Minibinder substitutions against a Nostocales phosphoribulokinase/uridine kinase domain-containing protein

The target was a phosphoribulokinase/uridine kinase domain-containing protein from Nostocales, possibly one domain of it.

Target sequence: MSDTRSSVIETIADTLIERAVALPSRVLRVAVTGITASGKSTLAQEVEQTLAKRGRSCINIAVDDFHNPRSLRHRRGRESAEGYYFDAYNYPLLIKLVLAPLGSGGNLVYQARGFDLETDALLEDEPKKANPGDIFLFAASFLLRPELVSYFDYRIYVDTDFEVAEQRGVNRDAAQLGSRENALHLYRQRYHAAQRIYFAQSNPVQHADALVKNNNLEEPILFFRAYH

Starting minibinder: MRDPIMPIQKMKPKREGDRVVVVGPLYSEDGEEYELELIASRDSVELYVSVDGGERVEYDSEEFKRIIIRWLKRFYPDLVRDIL

The predicted pose of the binder on its target:
């Protein structure tokens, strides 16, 4: 990790700790979002590791554990951009099991998983109790959509150009998707096409409290937003 | 200026006697660039904006003050240890 990237991660960790301390009876729910292959999951992992080194409790919620059943998420076709944006994830379940219980008026009792992709079925996970001051990270593509955005206490947008993310994603996923050509097709027709539908529906960048320009992994740029 | 964004790594701190001065860019929602200036001493923290050599105007953002001060303490402790 470069000195520049390290300083960005340290600054984000400082910010999250300050925000969590300001909420003495609650937890901090943090969105780490961006387009597919933007580097959002890596950034969330780096922040999680830094918080752990500082002795702070940090819980990473895998949004992939809140999918819809196969029959619903593929109803528009396996390569559909609309299917990915509208049908892939069970956002009502994520709200019910995690976001609302961790929010204002909640009892801090949550279930970290709601759906098992292998069995294609709802999952009855063991309930867990959060402690005041805990920091919860959610790393996923569509977190600042209208029905979710107000549940997050802090929102980080990983701002990577589509062209950069496409090349990273194709390089990462080509073997899994059968070829570079198949990966490129899927990125253009499904993954990033869905992000463009999302942007037409709303302006997620404008809802971010912080942005990380991540086109150069060694030289990220951290921006903070102030609201008036 | 509505919902501006501040690139924290582009801020340049400098010690000037009994105070530290931090200068860097601030971008408005419509992409206009302003100069943000923070001046910190033992007694006060002041924040100003200006454009293209124009007269500076006090800028009311406790959020940006907290962000810059916290960042100074982490990355430039020698500049601020005796005043913050």
């Amino acid at each position: 990790m470069s000195d520049t990237r390290s300083s960005v991660i340290e600054t984000i960790a400082d910010t999250l700790i300050e925000r969590a301390v300001a909420l003495p009876s609650r937890v901090l729910r943090v969105a780490v979002t961006g387009i597919t292959a933007s580097g959002k999951s890596t950034l969330a992992q780096e922040v999680e590791q830094t918080l752990a080194k500082r002795g702070r409790s940090c819980i990473n919620i895998a949004v992939d554990d809140f999918h819809n059943p196969r029959s619903l998420r593929h109803r528009r076709g396996r390569e559909s951009a609309e299917g990915y944006y509208f049908d892939a994830y069970n956002y009502p379940l994520l709200i019910k099991l995690v976001l609302a219980p961790l929010g204002s008026g909640g009892n801090l009792v949550y279930q970290a998983r709601g759906f098992d992709l292998e069995t294609d079925a709802l999952l009855e996970d063991e309930p867990k109790k959060a402690n005041p001051g805990d920091i919860f990270l959610f790393a996923a593509s569509f977190l600042l959509r209208p029905e979710l955005v107000s549940y997050f206490d802090y929102r980080i947008y990983v701002d990577t150009d589509f062209e950069v993310a496409e090349q990273r994603g194709v390089n990462r996923d080509a073997a899994q998707l059968g070829s570079r050509e198949n990966a490129l097709h899927l990125y253009r027709q499904r993954y990033h096409a869905a992000q463009r539908i999302y942007f037409a529906q709303s302006n997620p960048v404008q809802h971010a409290d912080a942005l990380v320009k991540n086109n150069n992994l060694e030289e990220p740029i951290l921006f903070f937003r102030a609201y008036h | 200026m509505r919902d501006p964004i501040m690139p924290i790594q582009k801020m340049k701190p400098k010690r000037e006697g009994d105070r530290v001065v931090v200068v860097g860019p601030l971008y408005s929602e419509d992409g206009e660039e302003y100069e943000l200036e923070l001046i910190a001493s033992r007694d006060s923290v002041e924040l100003y904006v200006s454009v293209d050599g124009g007269e500076r105007v006090e800028y009311d953002s406790e959020e940006f003050k907290r962000i810059i001060i916290r960042w100074l303490k982490r990355f430039y402790p020698d500049l601020v240890r005796d005043i913050l």

All structures and binding outcomes here were computed, and none was checked by experiment.

Round 1 combined I5L and M6F in the binder's first strand, and the pair underperformed the starting design in silico. Leucine kept the contacts of I5 with target L211, F223 and R225 but lost the one with F224. Binder position 6 kept its backbone hydrogen bond to target F224 and now also packed against it. Neither substitution could be blamed individually from this round, and the starting design remained the incumbent.

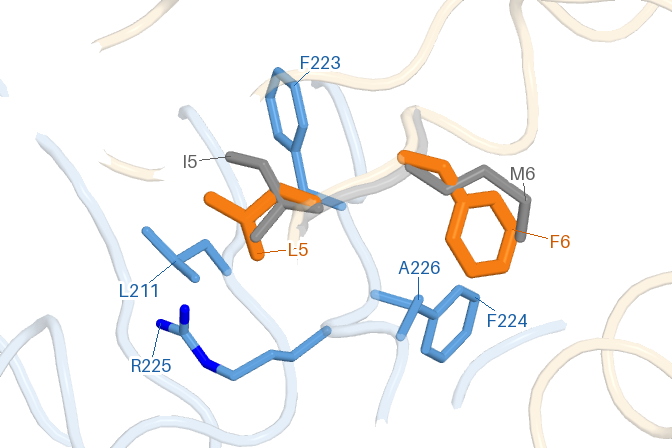
I5L and M6F beside target L211 and F223 to A226, with old side chains in gray, new ones in orange and target residues in blue. Each close-up shows one of several predicted models, with close polar atoms joined by dashes; the text counts only contacts that most of the models share.

In round 2, R74D in the binder's first helix caused a large predicted loss. R74 had formed salt bridges with target E10 and D14, despite lying near the positive R54. With aspartate, the binder could not be placed reliably on the target. A short, negative side chain would presumably forfeit both bridges and repel the two acids.

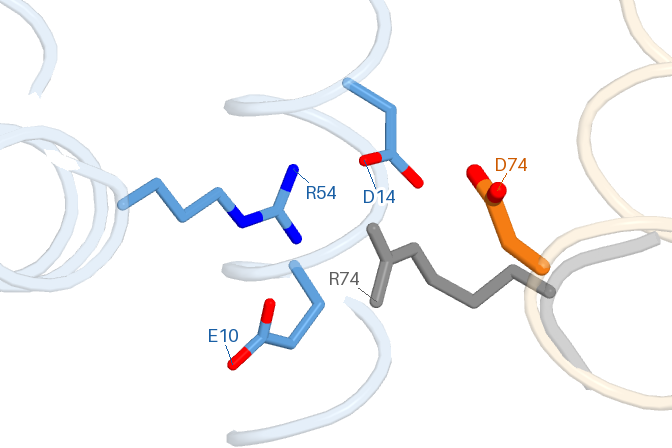
R74D with target E10, D14 and R54.

Round 3 made the loop substitution Y59R, and predicted affinity fell. Tyrosine and arginine both only grazed target H228, so the direct contacts explained little. Binder D3 did lose its hydrogen bond to the H228 backbone, which may indicate a disturbance around the target's C-terminal end.

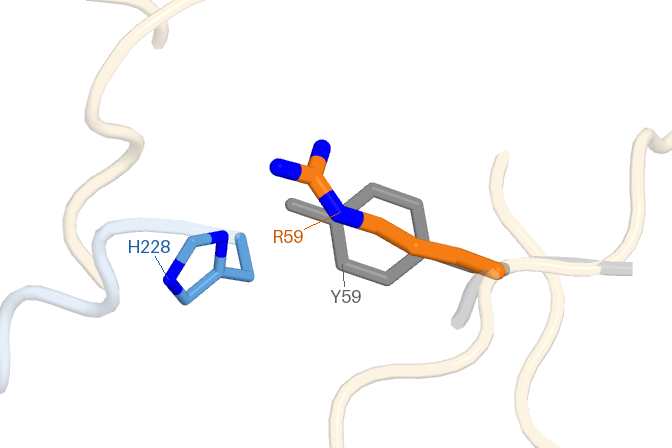
Y59R with target H228.

Round 4 tried R74Y, which was computed to be strongly unfavorable. Again no dependable bound arrangement emerged. Tyrosine is bulky and neutral, so charge repulsion could not explain this result. What it shared with aspartate was an inability to form salt bridges with target E10 and D14, a likely reason for both losses.

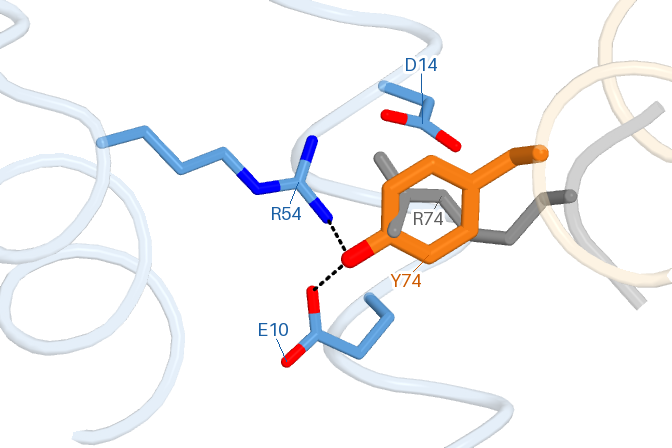
R74Y with target E10, D14 and R54.

Round 5 paired Q9H with R74K, and predicted affinity was far lower. Binder Q9, in a loop, had rested against target V8 and I221 and hydrogen-bonded to the backbones of P220 and L222. The variant's placement was too uncertain to read new contacts. Lysine preserved the charge at position 74, so arginine's reach and branched tip may have mattered, or histidine may have fitted poorly at position 9, or both.

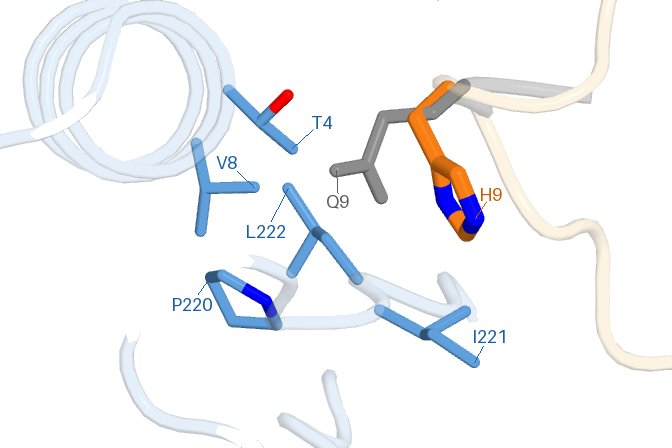
Q9H with target T4, V8, P220, I221 and L222.

Round 6 introduced D3N near the binder's N-terminus and R70M in its first helix, and the pair outperformed the incumbent in silico. N3 still lay against target R225 and Y227, although the hydrogen bond to the H228 backbone was absent in this model. M70 kept the packing on target D14 and T15 while giving up arginine's hydrogen bond to T15 and salt bridge to E18. Binder R66 paired with E18 instead, which may have made a charge at position 70 dispensable. The gain could not be divided between the two substitutions, and both were carried forward in the new incumbent.

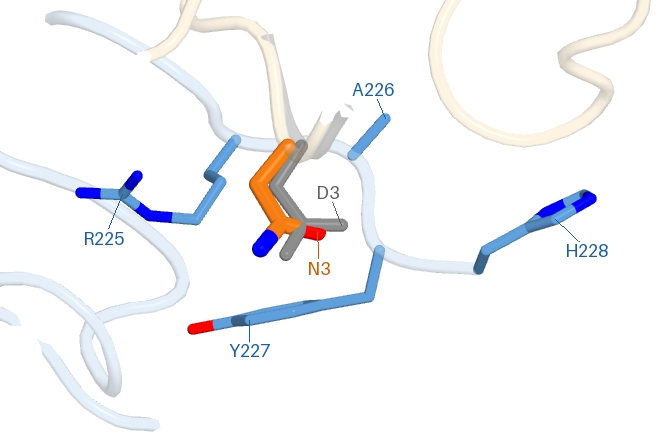
D3N with target R225, A226, Y227 and H228.

In round 7, P7Y in the first strand and F64W in the first helix made predicted affinity fall sharply. Y7 kept proline's contact with target F223 and added I221, while W64 covered target F224, R225 and A226 as phenylalanine had. Elsewhere, binder N3 stopped packing on target R225, and binder M70 left target T15. The larger rings may have shifted how the binder sat, though neither was tested alone.

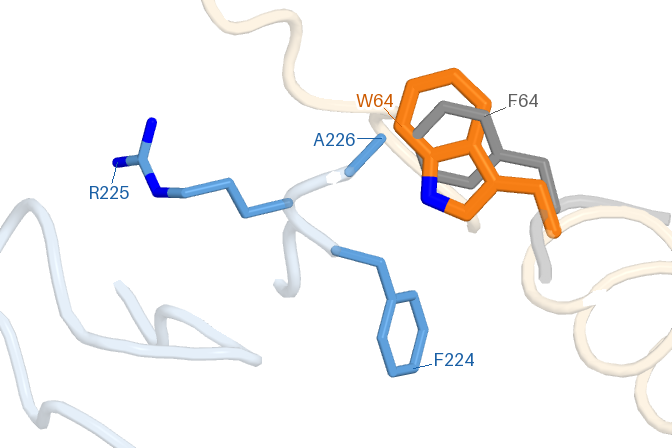
F64W with target F224, R225 and A226.

Round 8 made F75L in the binder's first helix, and the result was a large predicted loss. F75 had packed against target S7, which leucine scarcely reached. No other contact changed, suggesting that the ring's length or flat face helped seat this end of the binder helix against the target's N-terminal helix.

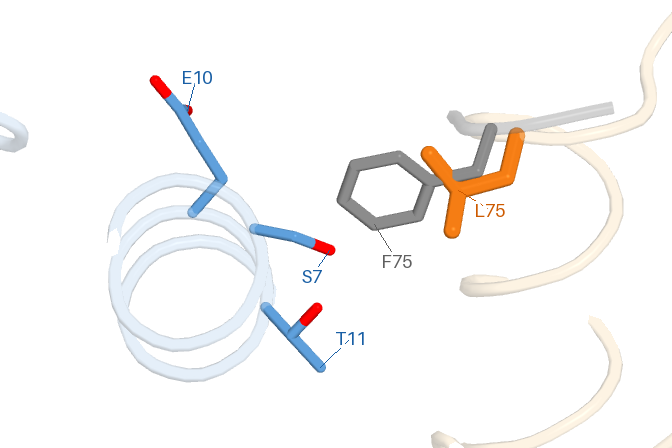
F75L with target S7, E10 and T11.

Round 9 shortened a loop side chain with Q9N, and predicted affinity rose. Asparagine preserved the hydrogen bonds to the backbones of target P220 and L222, and its packing moved from target I221 to V8. Binder I5 regained contact with target F224, while some other interactions disappeared, including the salt bridge from binder R74 to target E10. The shorter amide may have made the same hydrogen bonds with less flexibility to give up. Q9N joined D3N and R70M in the incumbent.

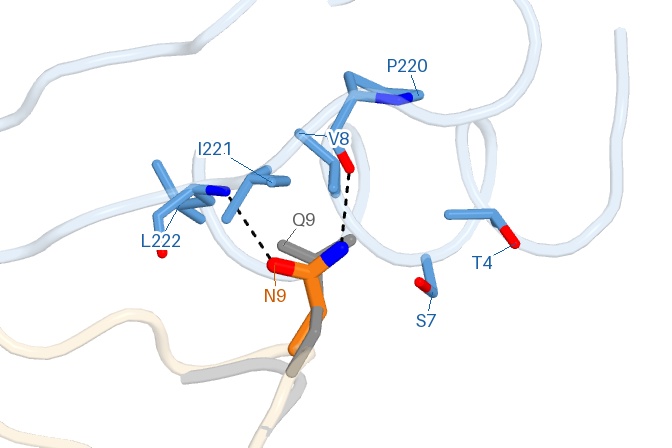
Q9N with target V8, P220, I221 and L222.

Round 10 placed E63Y and M70K in the first helix and left predicted affinity about unchanged. Y63 traded a salt bridge with target R19 for packing on A226. K70 made the opposite kind of trade, replacing packing on target D14, T15 and E18 with a salt bridge to E18. Binder F64 also lost contact with target F224 and R225. The gains and losses may have offset one another, and the incumbent was retained.

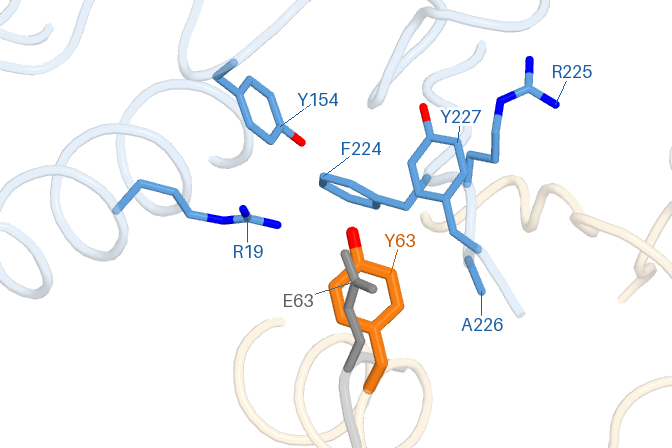
E63Y with target R19 and F224 to Y227.

Round 11 combined I5F and M70D, which underperformed in silico by a wide margin. F5 touched target L211, F223 and R225 but not F224, as leucine had earlier. D70 lost methionine's packing and brought a negative charge close to target E18. Repulsion was a plausible cause, since arginine, methionine and lysine had all been accommodated there, but I5F could also have contributed.

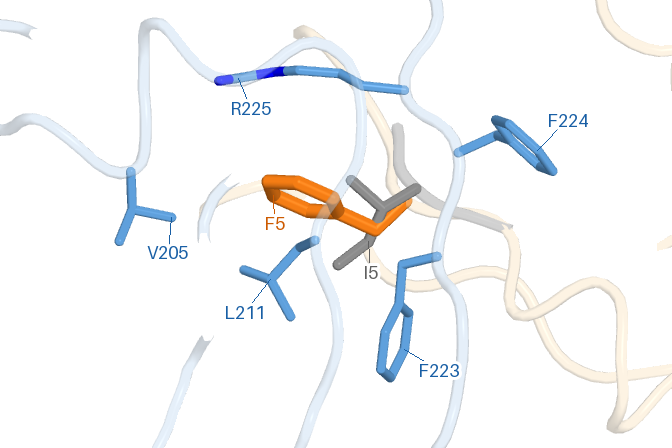
I5F with target V205, L211, F223, F224 and R225.

In round 12, I5V was computed to be roughly neutral and was not kept. The smaller valine held on to target F223 and R225 but no longer reached L211 or F224, so those two contacts appeared dispensable. Valine shares isoleucine's beta-branching, which suits a strand. Leucine and phenylalanine lack it, though each had been tried only alongside another substitution.

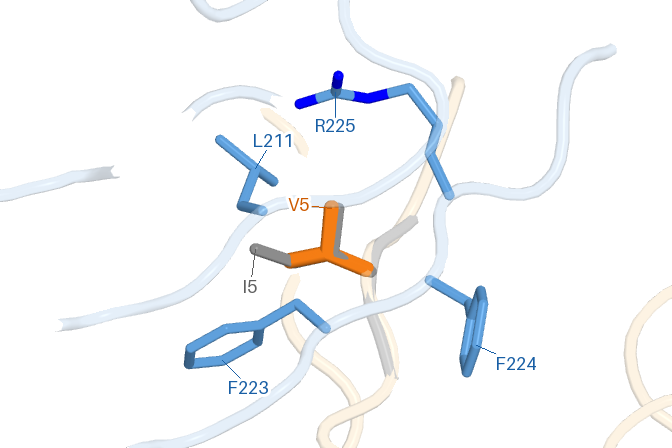
I5V with target L211, F223, F224 and R225.

Round 13 tested D60V in a binder loop, with no clear predicted gain or loss. D60 had only brushed target H228, and valine made no consistent contact with the target. The position seemed too peripheral for its charge to matter, and the incumbent stood.

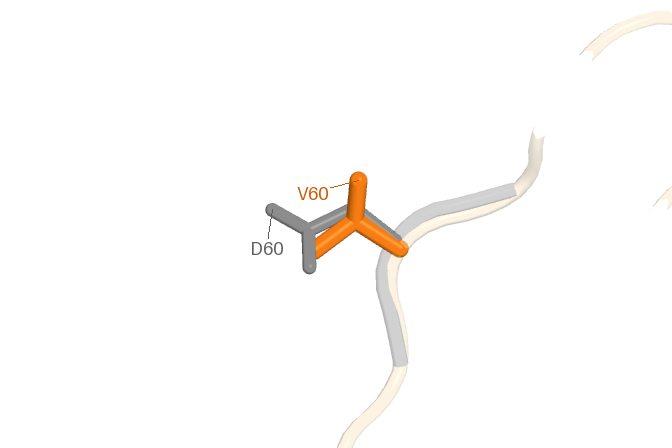
D60V, with no target residue near enough to be drawn.

Round 14 brought together Y27D in the third strand and F64Y in the first helix, and predicted affinity stayed about level. D27 lost most of tyrosine's contact with target F223. Y64 added a hydrogen bond to the backbone of target F224 and still packed on F224 and A226, but not R225. Among other shifts, binder E29 gained a hydrogen bond to target Q206, and binder P4 lost its backbone bond to target A226. The new polar contacts may have compensated for the losses. Neither substitution was adopted.

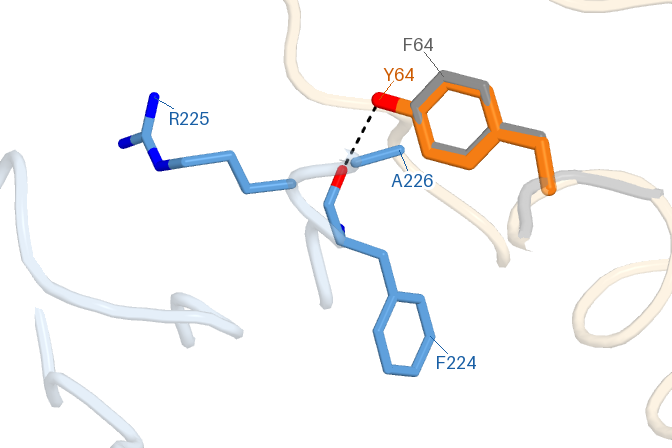
F64Y with target F224, R225 and A226.

Round 15 made R66K in the first helix, which roughly matched the incumbent in silico and did not replace it. Lysine maintained the salt bridge with target E18 and also packed against that residue, while binder M70 lost contact with target T15. Either positive side chain apparently served at position 66.

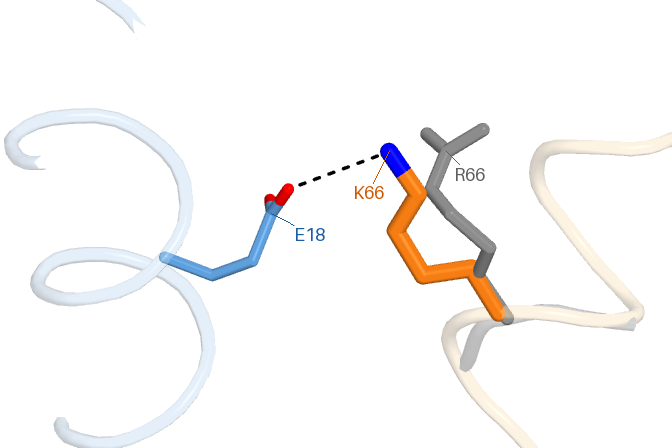
R66K with target E18.

In round 16, M6F alone made little difference to predicted affinity and was not retained. F6 kept the backbone hydrogen bond with target F224 and added packing on it, while binder I5 lost contact with target L211. This pointed toward I5L, or the combination, as the source of the loss in round 1, although the incumbent had changed in between.

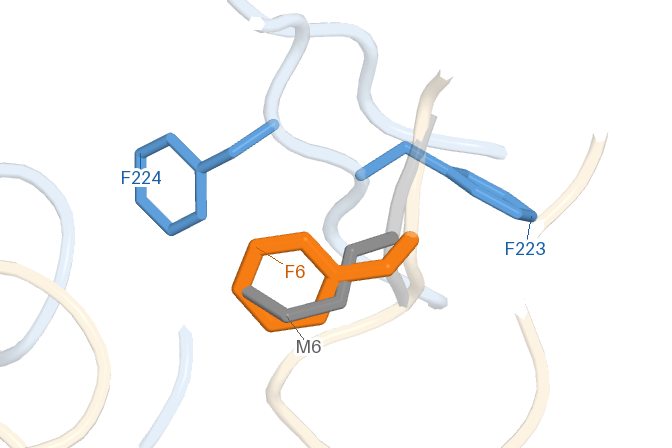
M6F with target F223 and F224.

The best design overall was the incumbent from round 9, carrying D3N, Q9N and R70M. Its predicted affinity was far higher than that of the starting design, and its interface was modeled with confidence.

Final minibinder: MRNPIMPINKMKPKREGDRVVVVGPLYSEDGEEYELELIASRDSVELYVSVDGGERVEYDSEEFKRIIIMWLKRFYPDLVRDIL

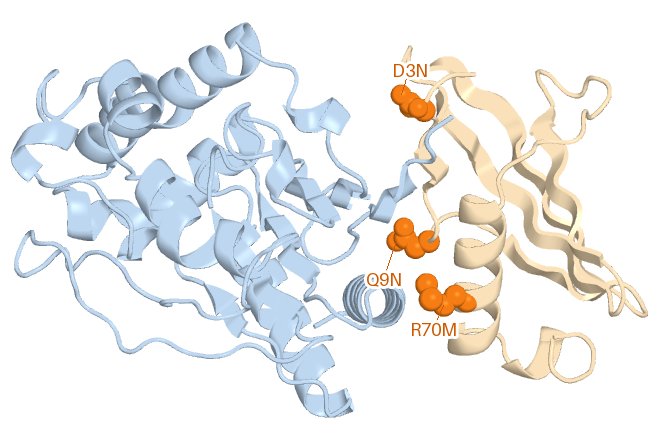
The final complex, with the target in pale blue, the binder in pale orange and the side chains that differ from the start as orange spheres.

The predictions favored a binder that engaged two parts of the target. Along the target's C-terminal stretch, binder P4, M6 and I8 made backbone hydrogen bonds to A226, F224 and L222, while binder I5, P7, F64 and I67 packed around target F223 and F224. Position 5 did best with a beta-branched hydrophobic residue, and position 9 with a short amide able to bond to the target backbone. Asparagine at position 3 was favored in combination with M70. Along the target's N-terminal helix, the preferred binder residues were arginine at 74 facing D14, phenylalanine at 75 against S7, arginine or lysine at 66 facing E18, and methionine at 70 lying across D14, T15 and E18.

The predictions argued against replacing binder R74, shrinking F75 to leucine or putting arginine at position 59. With less certainty, because these came in pairs, they also disfavored an acid at 70, leucine or phenylalanine at 5, histidine at 9, and added bulk at 7 and 64 together. Positions 6 and 60 tolerated the single substitutions tried but offered no predicted gain.